# Covering a mixed-charge face of Diphthamide biosynthesis protein 3, edit by edit

The surface covered here is built from two helices, a pair of strands and a loop near the end of the target's chain. It mixes charges of both signs with greasy and aromatic side chains. The target is Diphthamide biosynthesis protein 3, and the binder is a nanobody, which meets it with three variable loops (CDR1, CDR2, CDR3) and a little framework. All structures and all effects on binding described here come from a prediction model; none was measured in a laboratory.

Target sequence: MSVFHDEVEIEDFEYDEETETYSYPCPCGDRFLITREDLENGEDVATCPSCSLIVRVIYDQVRMGSA

Starting binder sequence: EVQLVESGGGLVQAGDSLRLSCTASGRTSSIEYLAWFRQAPGKEREFVSVIDALIGKPDYADSVRGRFSISADSAKNTVYLQMNSLKPEDTAVYYCAVSLRYSARLERSAEGYDHWGQGTQVTVSS

Structure prediction before any mutation:
């Protein structure tokens, strides 16, 4: 089981509207990535495409509506 | 559609606090942003605060940052605006608004919002 490098609030991620992707700097020089679609599906792990490090993404949905 | 009902407005003195509520009903599951705007007489509606429904991230106009706080209770389909340290300049009709489309560029613009409440009057006397 991988160990999280860090736990990062989604508010600290940079958002790219074109790709709908949140990103955060990785120690390897690349960036941890998680998409808005991933967050919608309940994912809370951002991964780096260049290395094995992961971060836990902290966020709280406040969606209205259906039970 | 989505229906929005604001409440909690009133007459208060400078320095007081008020909490506004906005209850959403109807097809609410598509809401991406929940926001508060306000309009003083003779002025255009201005952005006050927004919360992103997916990630719970709040944002605020510079004029209210540090004094106002937005929050939501998804179980009650309600968004709140806690207004502290009120000033006469905060006097306005406050509107709840929601967007069904996610666009970070339009989160602070009235054009980005699809449904609006009727408004609630807040009057702050000195």
């Amino acid at each position: 089981m991988s160990v999280f490098h860090d736990e990062v609030e989604i508010e600290d991620f940079e958002y790219d509207e074109e790709t709908e992707t949140y990103s955060y700097p990785c120690p390897c020089g690349d960036r941890f990535l998680i998409t808005r679609e991933d967050l919608e599906n309940g994912e809370d792990v951002a991964t780096c495409p260049s290395c094995s490090l992961i971060v836990r993404v902290i966020y709280d949905q406040v969606r209205m509506g259906s039970a | 559609e989505v229906q929005l009902v604001e409440s909690g407005g009133g007459l208060v003195q400078a320095g007081d606090s008020l909490r506004l509520s906005c209850t959403a009903s109807g097809r609410t599951s598509s809401i991406e942003y929940l926001a508060w705007f306000r309009q003083a007489p003779g002025k255009e509606r201005e952005f006050v605060s927004v919360i992103d429904a997916l990630i719970g991230k709040p944002d605020y106009a510079d004029s209210v940052r540090g004094r106002f706080s937005i929050s939501a209770d998804s179980a009650k389909n309600t968004v709140y605006l806690q207004m502290n340290s009120l000033k006469p300049e905060d006097t306005a009709v406050y509107y709840c608004a929601v967007s069904l489309r996610y666009s970070a560029r339009l989160e602070r613009s009235a054009e980005g919002y699809d449904h609006w409440g009727q408004g609630t009057q807040v009057t702050v006397s000195s």

Residues are numbered sequentially along each chain. On the target, the helices offer I10, E11, R36, L39 and E40, the strands Y15 and Y22, and the loops E17 and the run from Y59 to G65. In the starting model, the binder's CDR1 faces M64 and the two arginines, CDR2 lies along V62 and the R36 helix, and CDR3 meets Y15, E17 and R36. Each step edits the reference, meaning the best design so far.

## Step 1: E32Q

What verdict would you give E32Q, in the binder's CDR1, for binding the target?

Result: Unfavourable; predicted binding goes down, and the reference stays as it was.

E32 forms salt bridges with the target's R36 and R63. Q32 keeps only slight contact with R36 and E40, while the neighbouring I31 gains packing on M64. Glutamine is about the same size but carries no charge, so the likely cost is the lost attraction to the arginines.

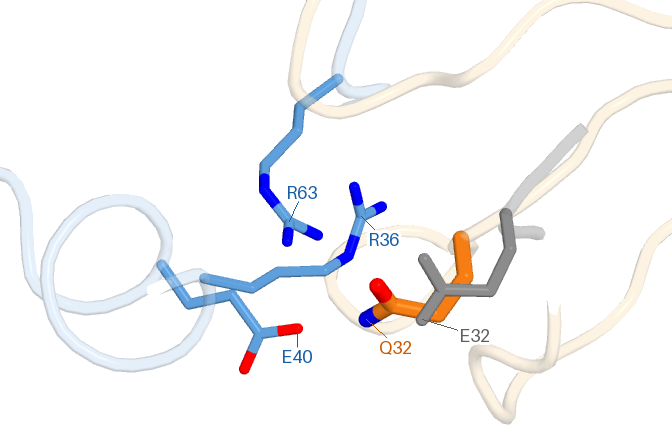
E32Q in close-up, with the old side chain gray, the new one orange, and target residues R36, E40 and R63 blue. Here and below, any dashes link polar atoms that lie close in one sampled model; some don't hold up in repeat predictions, and the text doesn't count them.

## Step 2: T28V

If T28V were made in CDR1, would you call the result a stronger or weaker binder?

Result: Stronger, by prediction; V28 enters the reference.

The T28 side chain packs against the target's M64 and hydrogen-bonds to the backbone of G65. V28 gives up that hydrogen bond but keeps the packing, and the binder's R105 now also packs on E17. Valine's nonpolar surface probably suits methionine well enough to cover the loss.

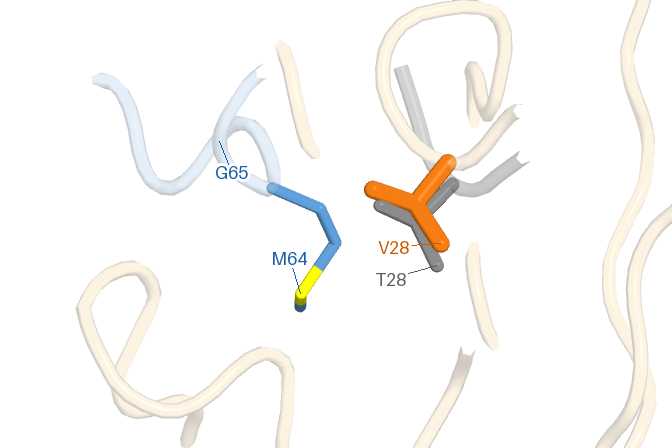
T28V in close-up, with target residues M64 and G65.

## Step 3: G56D

Does G56D, in CDR2, reduce the binder's affinity for the target?

Result: Yes, the model expects a large reduction; the reference keeps G56.

G56 shares a backbone-to-backbone hydrogen bond with the target's D60. With D56, the model cannot settle on a reliable placement, so there are no new contacts to read. One plausible reason is charge: the edit sets a second negative group close to D60.

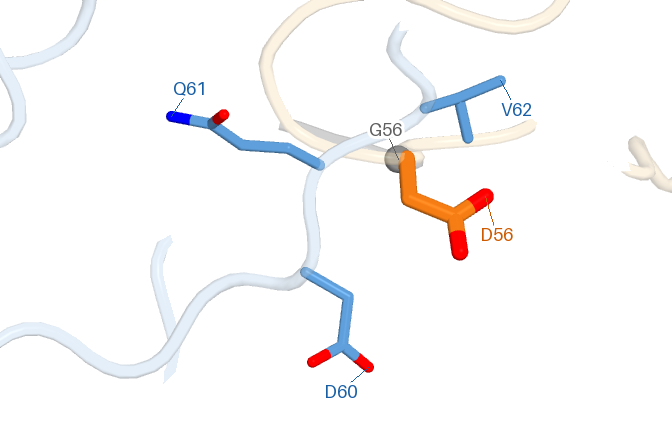
G56D in close-up, with target residues D60, Q61 and V62.

## Step 4: E32Y with S103G

What happens to binding of the target when the binder carries E32Y in CDR1 and S103G in CDR3?

Result: Binding probably deteriorates, and severely; neither edit is kept.

E32 bridges to R36 and R63, although it also sits near the like-charged E40. Y32 only grazes R36. S103 hydrogen-bonds to the target's E17, and G103 makes no steady contact. Elsewhere, I31 loses its backbone hydrogen bond to R63, S29 gains one, and Y102 no longer packs on Y15. Tyrosine has no charge to offer the arginines, which may be part of the problem, but the two edits cannot be separated.

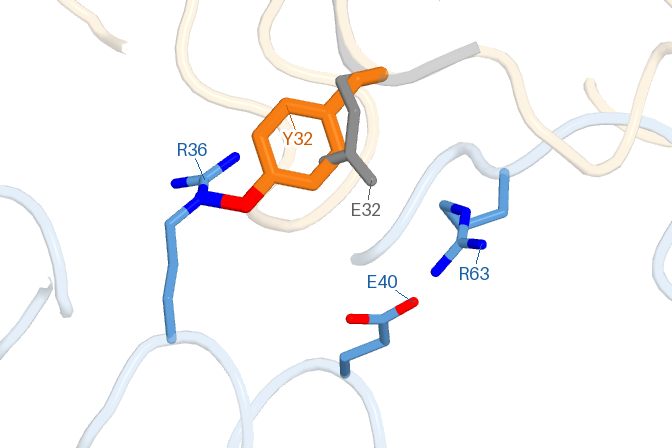
E32Y in close-up, with target residues R36, E40 and R63.

## Step 5: A53W with L54Q and I55L

Is the variant carrying A53W, L54Q and I55L, all in CDR2, worse at binding than the reference?

Result: Yes, much worse by prediction; the reference is unchanged.

In the reference, A53 pairs backbone to backbone with V62 and R63, L54 packs over R36, L39, E40, Q61 and R63, and I55 packs on I10. None of the three replacements gets a trustworthy placement. Tryptophan is far bulkier than alanine, so crowding at position 53 is a fair suspicion, though the trio hides each edit's share.

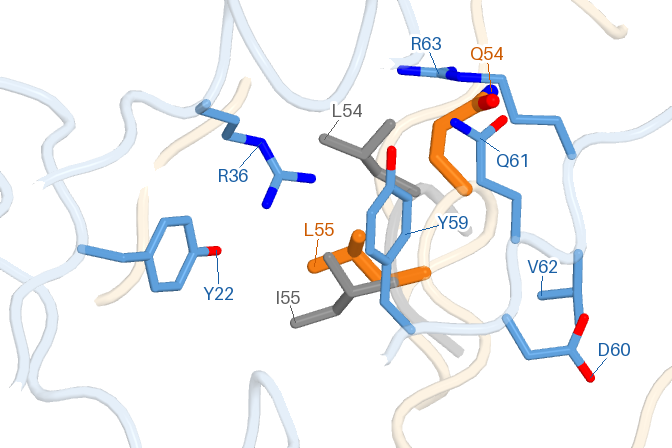
L54Q and I55L, with the variant laid onto the earlier design's pose, beside target residues Y22, R36, Y59, D60, Q61, V62 and R63.

## Step 6: I31Y with E32L and Y102D

What verdict would you give I31Y and E32L in CDR1, together with Y102D in CDR3, for binding the target?

Result: Strongly unfavourable; predicted binding drops a long way, and the reference stands.

Y31 loses the backbone hydrogen bond to R63 and touches M64 only lightly. L32 makes no steady contact where E32 had its salt bridges. D102 gains a salt bridge with R36 but gives up packing on Y15 and lies near the like-charged E20. V28, S74 and V79 pick up contacts with the target's loop, while A53 loses its contacts with R63. Leucine cannot pair with arginine's charge, which probably hurts, but the blame stays shared.

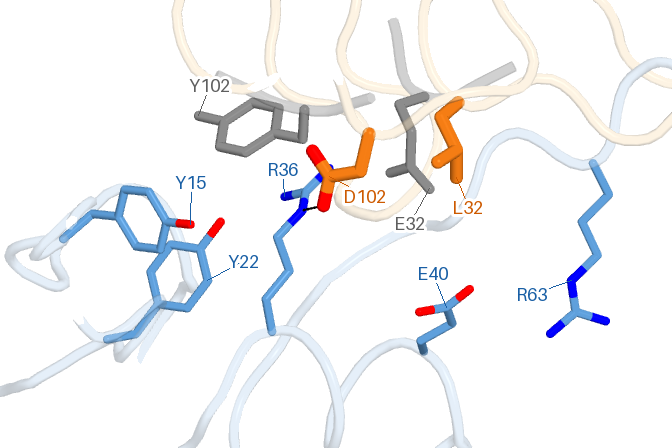
Y102D and E32L in close-up, with target residues Y15, Y22, R36, E40 and R63.

## Step 7: E32Q with L54I and A110E

If E32Q in CDR1, L54I in CDR2 and A110E in CDR3 were made together, would you call the result a stronger or weaker binder?

Result: Stronger, by prediction; all three edits join the reference.

Q32 now hydrogen-bonds to both R36 and E40, replacing the salt bridges. I54 still packs on R36, L39 and E40, and adds a backbone hydrogen bond to Q61. Position 110 has no steady contact before or after. Some contacts go: I31's backbone bond to R63, A53's packing on R63 and N77's packing on M64. An uncharged, polar glutamine may suit a spot between opposite charges, yet E32Q alone was predicted to be worse in step 1, so the gain belongs to the set.

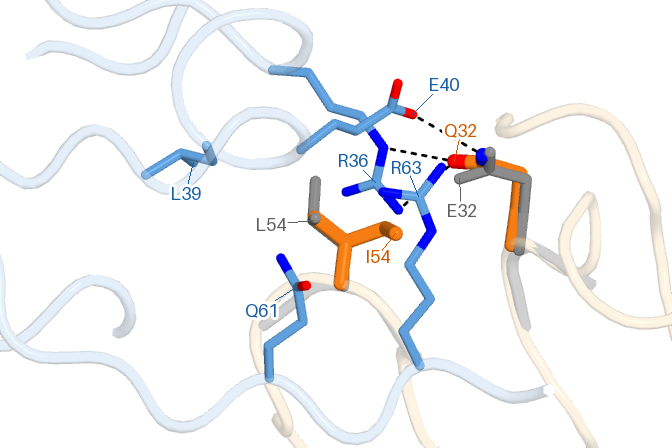
L54I and E32Q in close-up, with target residues R36, L39, E40, Q61 and R63.

## Step 8: A53T with P58Y

Do A53T and P58Y, both in CDR2, reduce the binder's affinity for the target?

Result: Yes, the predicted reduction is large; A53 and P58 remain in the reference.

A53 holds the backbone pairing with V62 and R63 and packs on V62, whereas P58 has no steady contact with the target. Neither T53 nor Y58 is placed with confidence. Threonine is larger than alanine, so tight space beside V62 is a possible cause, but P58Y may contribute too.

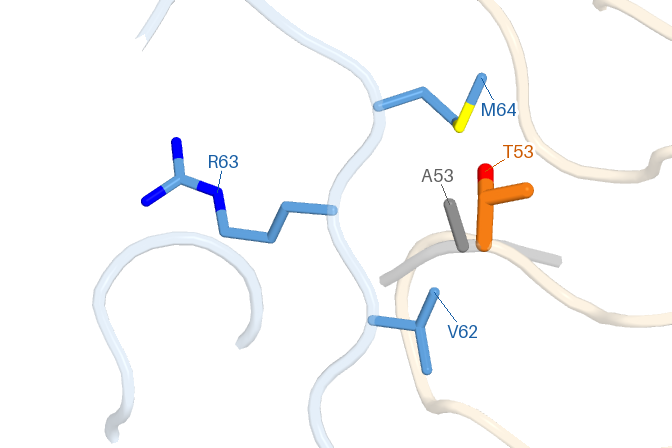
A53T in close-up, with target residues V62, R63 and M64.

## Step 9: I54H

What happens to binding of the target when the binder carries I54H in CDR2?

Result: Binding probably deteriorates sharply; the reference keeps I54.

I54 packs on R36, L39 and E40, and its backbone bonds to Q61. H54 has no dependable placement. This edit stands alone, so the predicted loss is its own. Histidine is more polar than isoleucine and probably a poorer partner for the greasy L39.

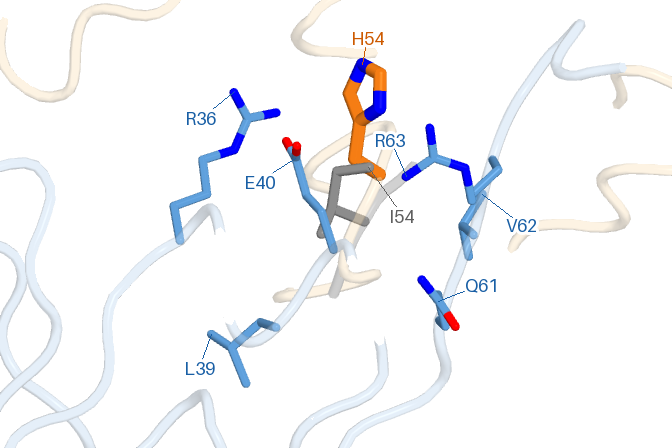
I54H in close-up, with target residues R36, L39, E40, Q61, V62 and R63.

## Step 10: I51T with A53D and S103G

Is the variant carrying I51T and A53D in CDR2 and S103G in CDR3 worse at binding than the reference?

Result: Yes, far worse by prediction; nothing is carried forward.

I51 and A53 both pack on the target's V62, A53 also pairs with the loop through its backbone, and S103 hydrogen-bonds to E17. All three new residues lack a reliable placement. Putting polar and charged groups against V62 is likely unhelpful, but no single edit can be held responsible.

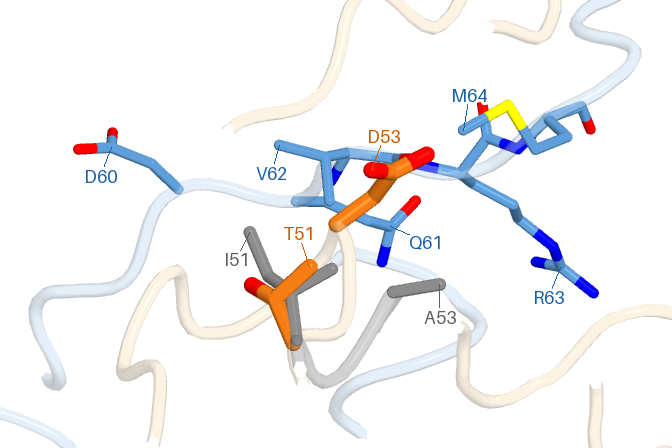
A53D and I51T, with the variant laid onto the earlier design's pose, beside target residues D60, Q61, V62, R63 and M64.

## Step 11: A104G

What verdict would you give A104G, in CDR3, for binding the target?

Result: Strongly unfavourable; predicted binding falls far, and A104 stays.

A104 packs on the target's Y15 and makes a backbone hydrogen bond to E17. G104 has only faint contact with either. Its neighbours S103 and R105 also lose their hydrogen bonds to E17, and I54 loses its bond to Q61; N77 regaining M64 does not make up for it. Glycine has no side chain to lay against Y15, a small change that may loosen this whole stretch.

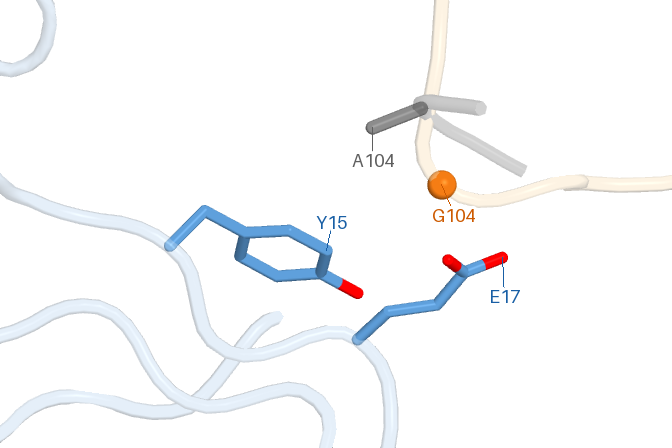
A104G in close-up, with target residues Y15 and E17.

## Step 12: L34F with D52I and Y102W

If L34F in CDR1, D52I in CDR2 and Y102W in CDR3 were made, would you call the result a stronger or weaker binder?

Result: Much weaker, by prediction; the reference is untouched.

L34 packs on M64, D52 forms a salt bridge with R36, and Y102 packs on Y15 and R36. The model places none of the replacements convincingly. Isoleucine cannot answer R36's positive charge, a likely fault, though the two larger aromatics may add their own.

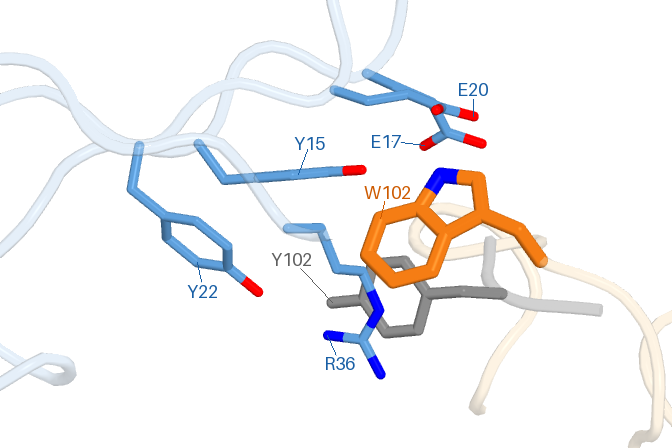
Y102W, with the variant laid onto the earlier design's pose, beside target residues Y15, E17, E20, Y22 and R36.

## Step 13: Y33L with L34M

Do Y33L and L34M, side by side in CDR1, reduce the binder's affinity for the target?

Result: No, the model expects them to raise it; both enter the reference.

Position 33 has no steady contact with the target in either form. M34 packs on M64 just as L34 did, and the framework residue N77 packs on M64 again. Methionine is nonpolar like leucine, so the match with M64 survives, but the contacts explain the gain only in part and do not divide it between the edits.

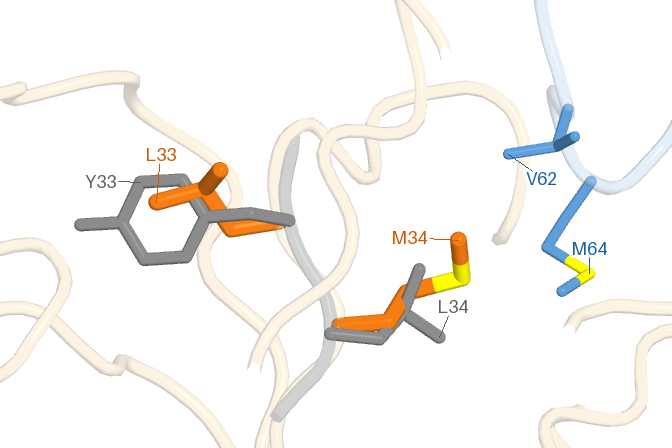
L34M and Y33L in close-up, with target residues V62 and M64.

## Step 14: I54L with Y102F and R105Q

What happens to binding of the target when the binder carries I54L in CDR2 plus Y102F and R105Q in CDR3?

Result: Binding probably deteriorates; the reference keeps I54, Y102 and R105.

L54 packs on R36, L39 and E40 as I54 did, and reaches Q61 as well. F102 keeps the packing on Y15 and R36. The visible loss is at 105, where a backbone hydrogen bond to E17 gives way to packing by Q105. Glutamine also lacks arginine's positive charge near acidic E17, a possible reason, but the edits came together.

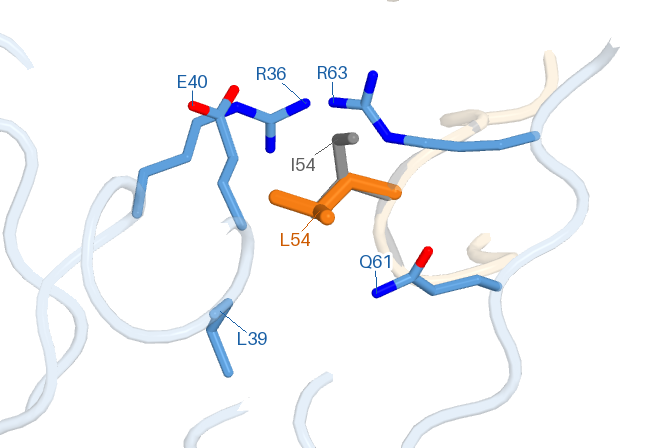
I54L in close-up, with target residues R36, L39, E40, Q61 and R63.

## Step 15: D52Y

Is the D52Y variant, edited in CDR2, worse at binding than the reference?

Result: Yes, far worse by prediction; D52 stays.

D52 forms a salt bridge with the target's R36. Y52 is not placed reliably, so its contacts cannot be read. Tyrosine is uncharged, and losing the partner for R36 is the simplest explanation.

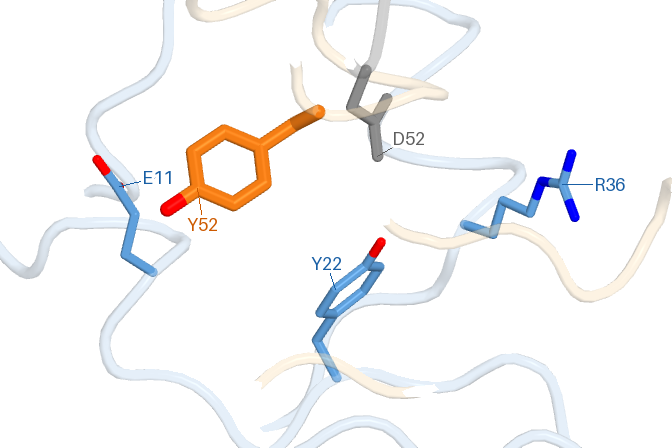
D52Y in close-up, with target residues E11, Y22 and R36.

## Step 16: D52G

What verdict would you give D52G, at the same CDR2 position, for binding the target?

Result: Strongly unfavourable; predicted binding goes far down, and the reference again keeps D52.

The salt bridge to R36 is at stake once more, and G52 has no trustworthy placement. Glycine is small where tyrosine is large, yet both are predicted to fail badly. What they share is the missing negative charge, which points to charge rather than size.

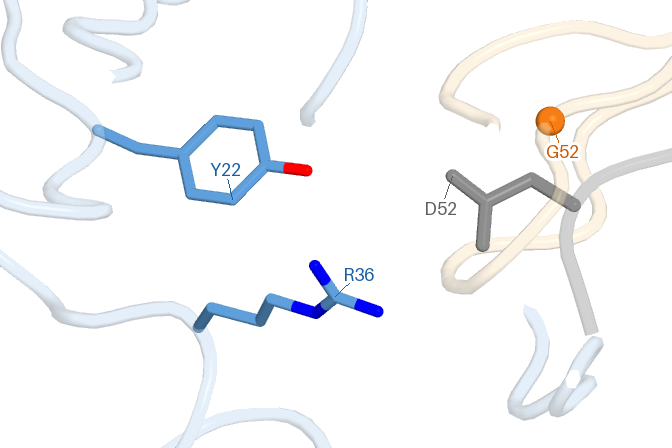
D52G in close-up, with target residues Y22 and R36.

## The design that results

The best design is the reference from step 13, carrying T28V, E32Q, Y33L, L34M, L54I and A110E. It is predicted to bind far more strongly than the start.

Final binder sequence: EVQLVESGGGLVQAGDSLRLSCTASGRVSSIQLMAWFRQAPGKEREFVSVIDAIIGKPDYADSVRGRFSISADSAKNTVYLQMNSLKPEDTAVYYCAVSLRYSARLERSEEGYDHWGQGTQVTVSS

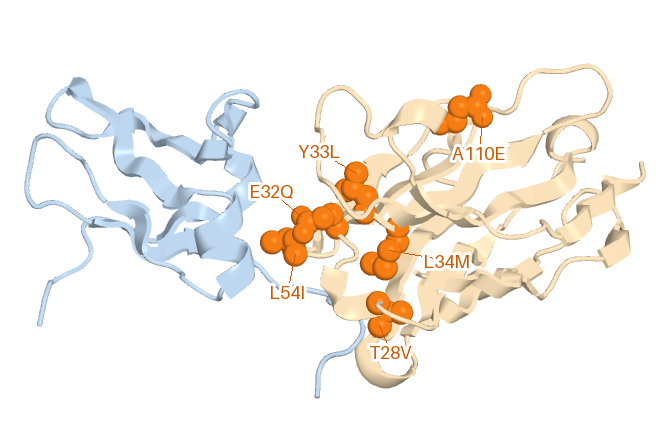
The whole final complex, target pale blue and binder pale orange, with the side chains that differ from the start as orange spheres.

## What this target wants from a binder

The predictions favor an acid at binder position 52, facing the target's R36: both single replacements, and one within a group, fared far worse. At 54 they favor a branched, greasy side chain over R36, L39 and E40. Histidine alone was predicted to be very poor there, and glutamine fell within a failing group; whether isoleucine truly beats leucine is unsettled.

Along the target's loop, they favor small residues. G56 should not become an acid beside D60, and A53 is best left alone, since every group that replaced it did far worse. Nonpolar side chains at 28 and 34 suit M64, with valine the clearer case because it was tested alone.

In CDR3, A104 looks valuable for its hold on Y15 and E17, and even trimming it to glycine is predicted to be costly. Y102 and S103 are sensibly kept, though their replacements were only tried in company. Position 32 depends on context: glutamine is predicted to hurt alone but to be acceptable alongside L54I and A110E, while tyrosine and leucine appeared only in groups that failed. In short, the predictions favor matching R36 with negative charge, meeting M64 and L39 with greasy surface, and avoiding bulk or added charge where the binder's backbone runs close to the loop.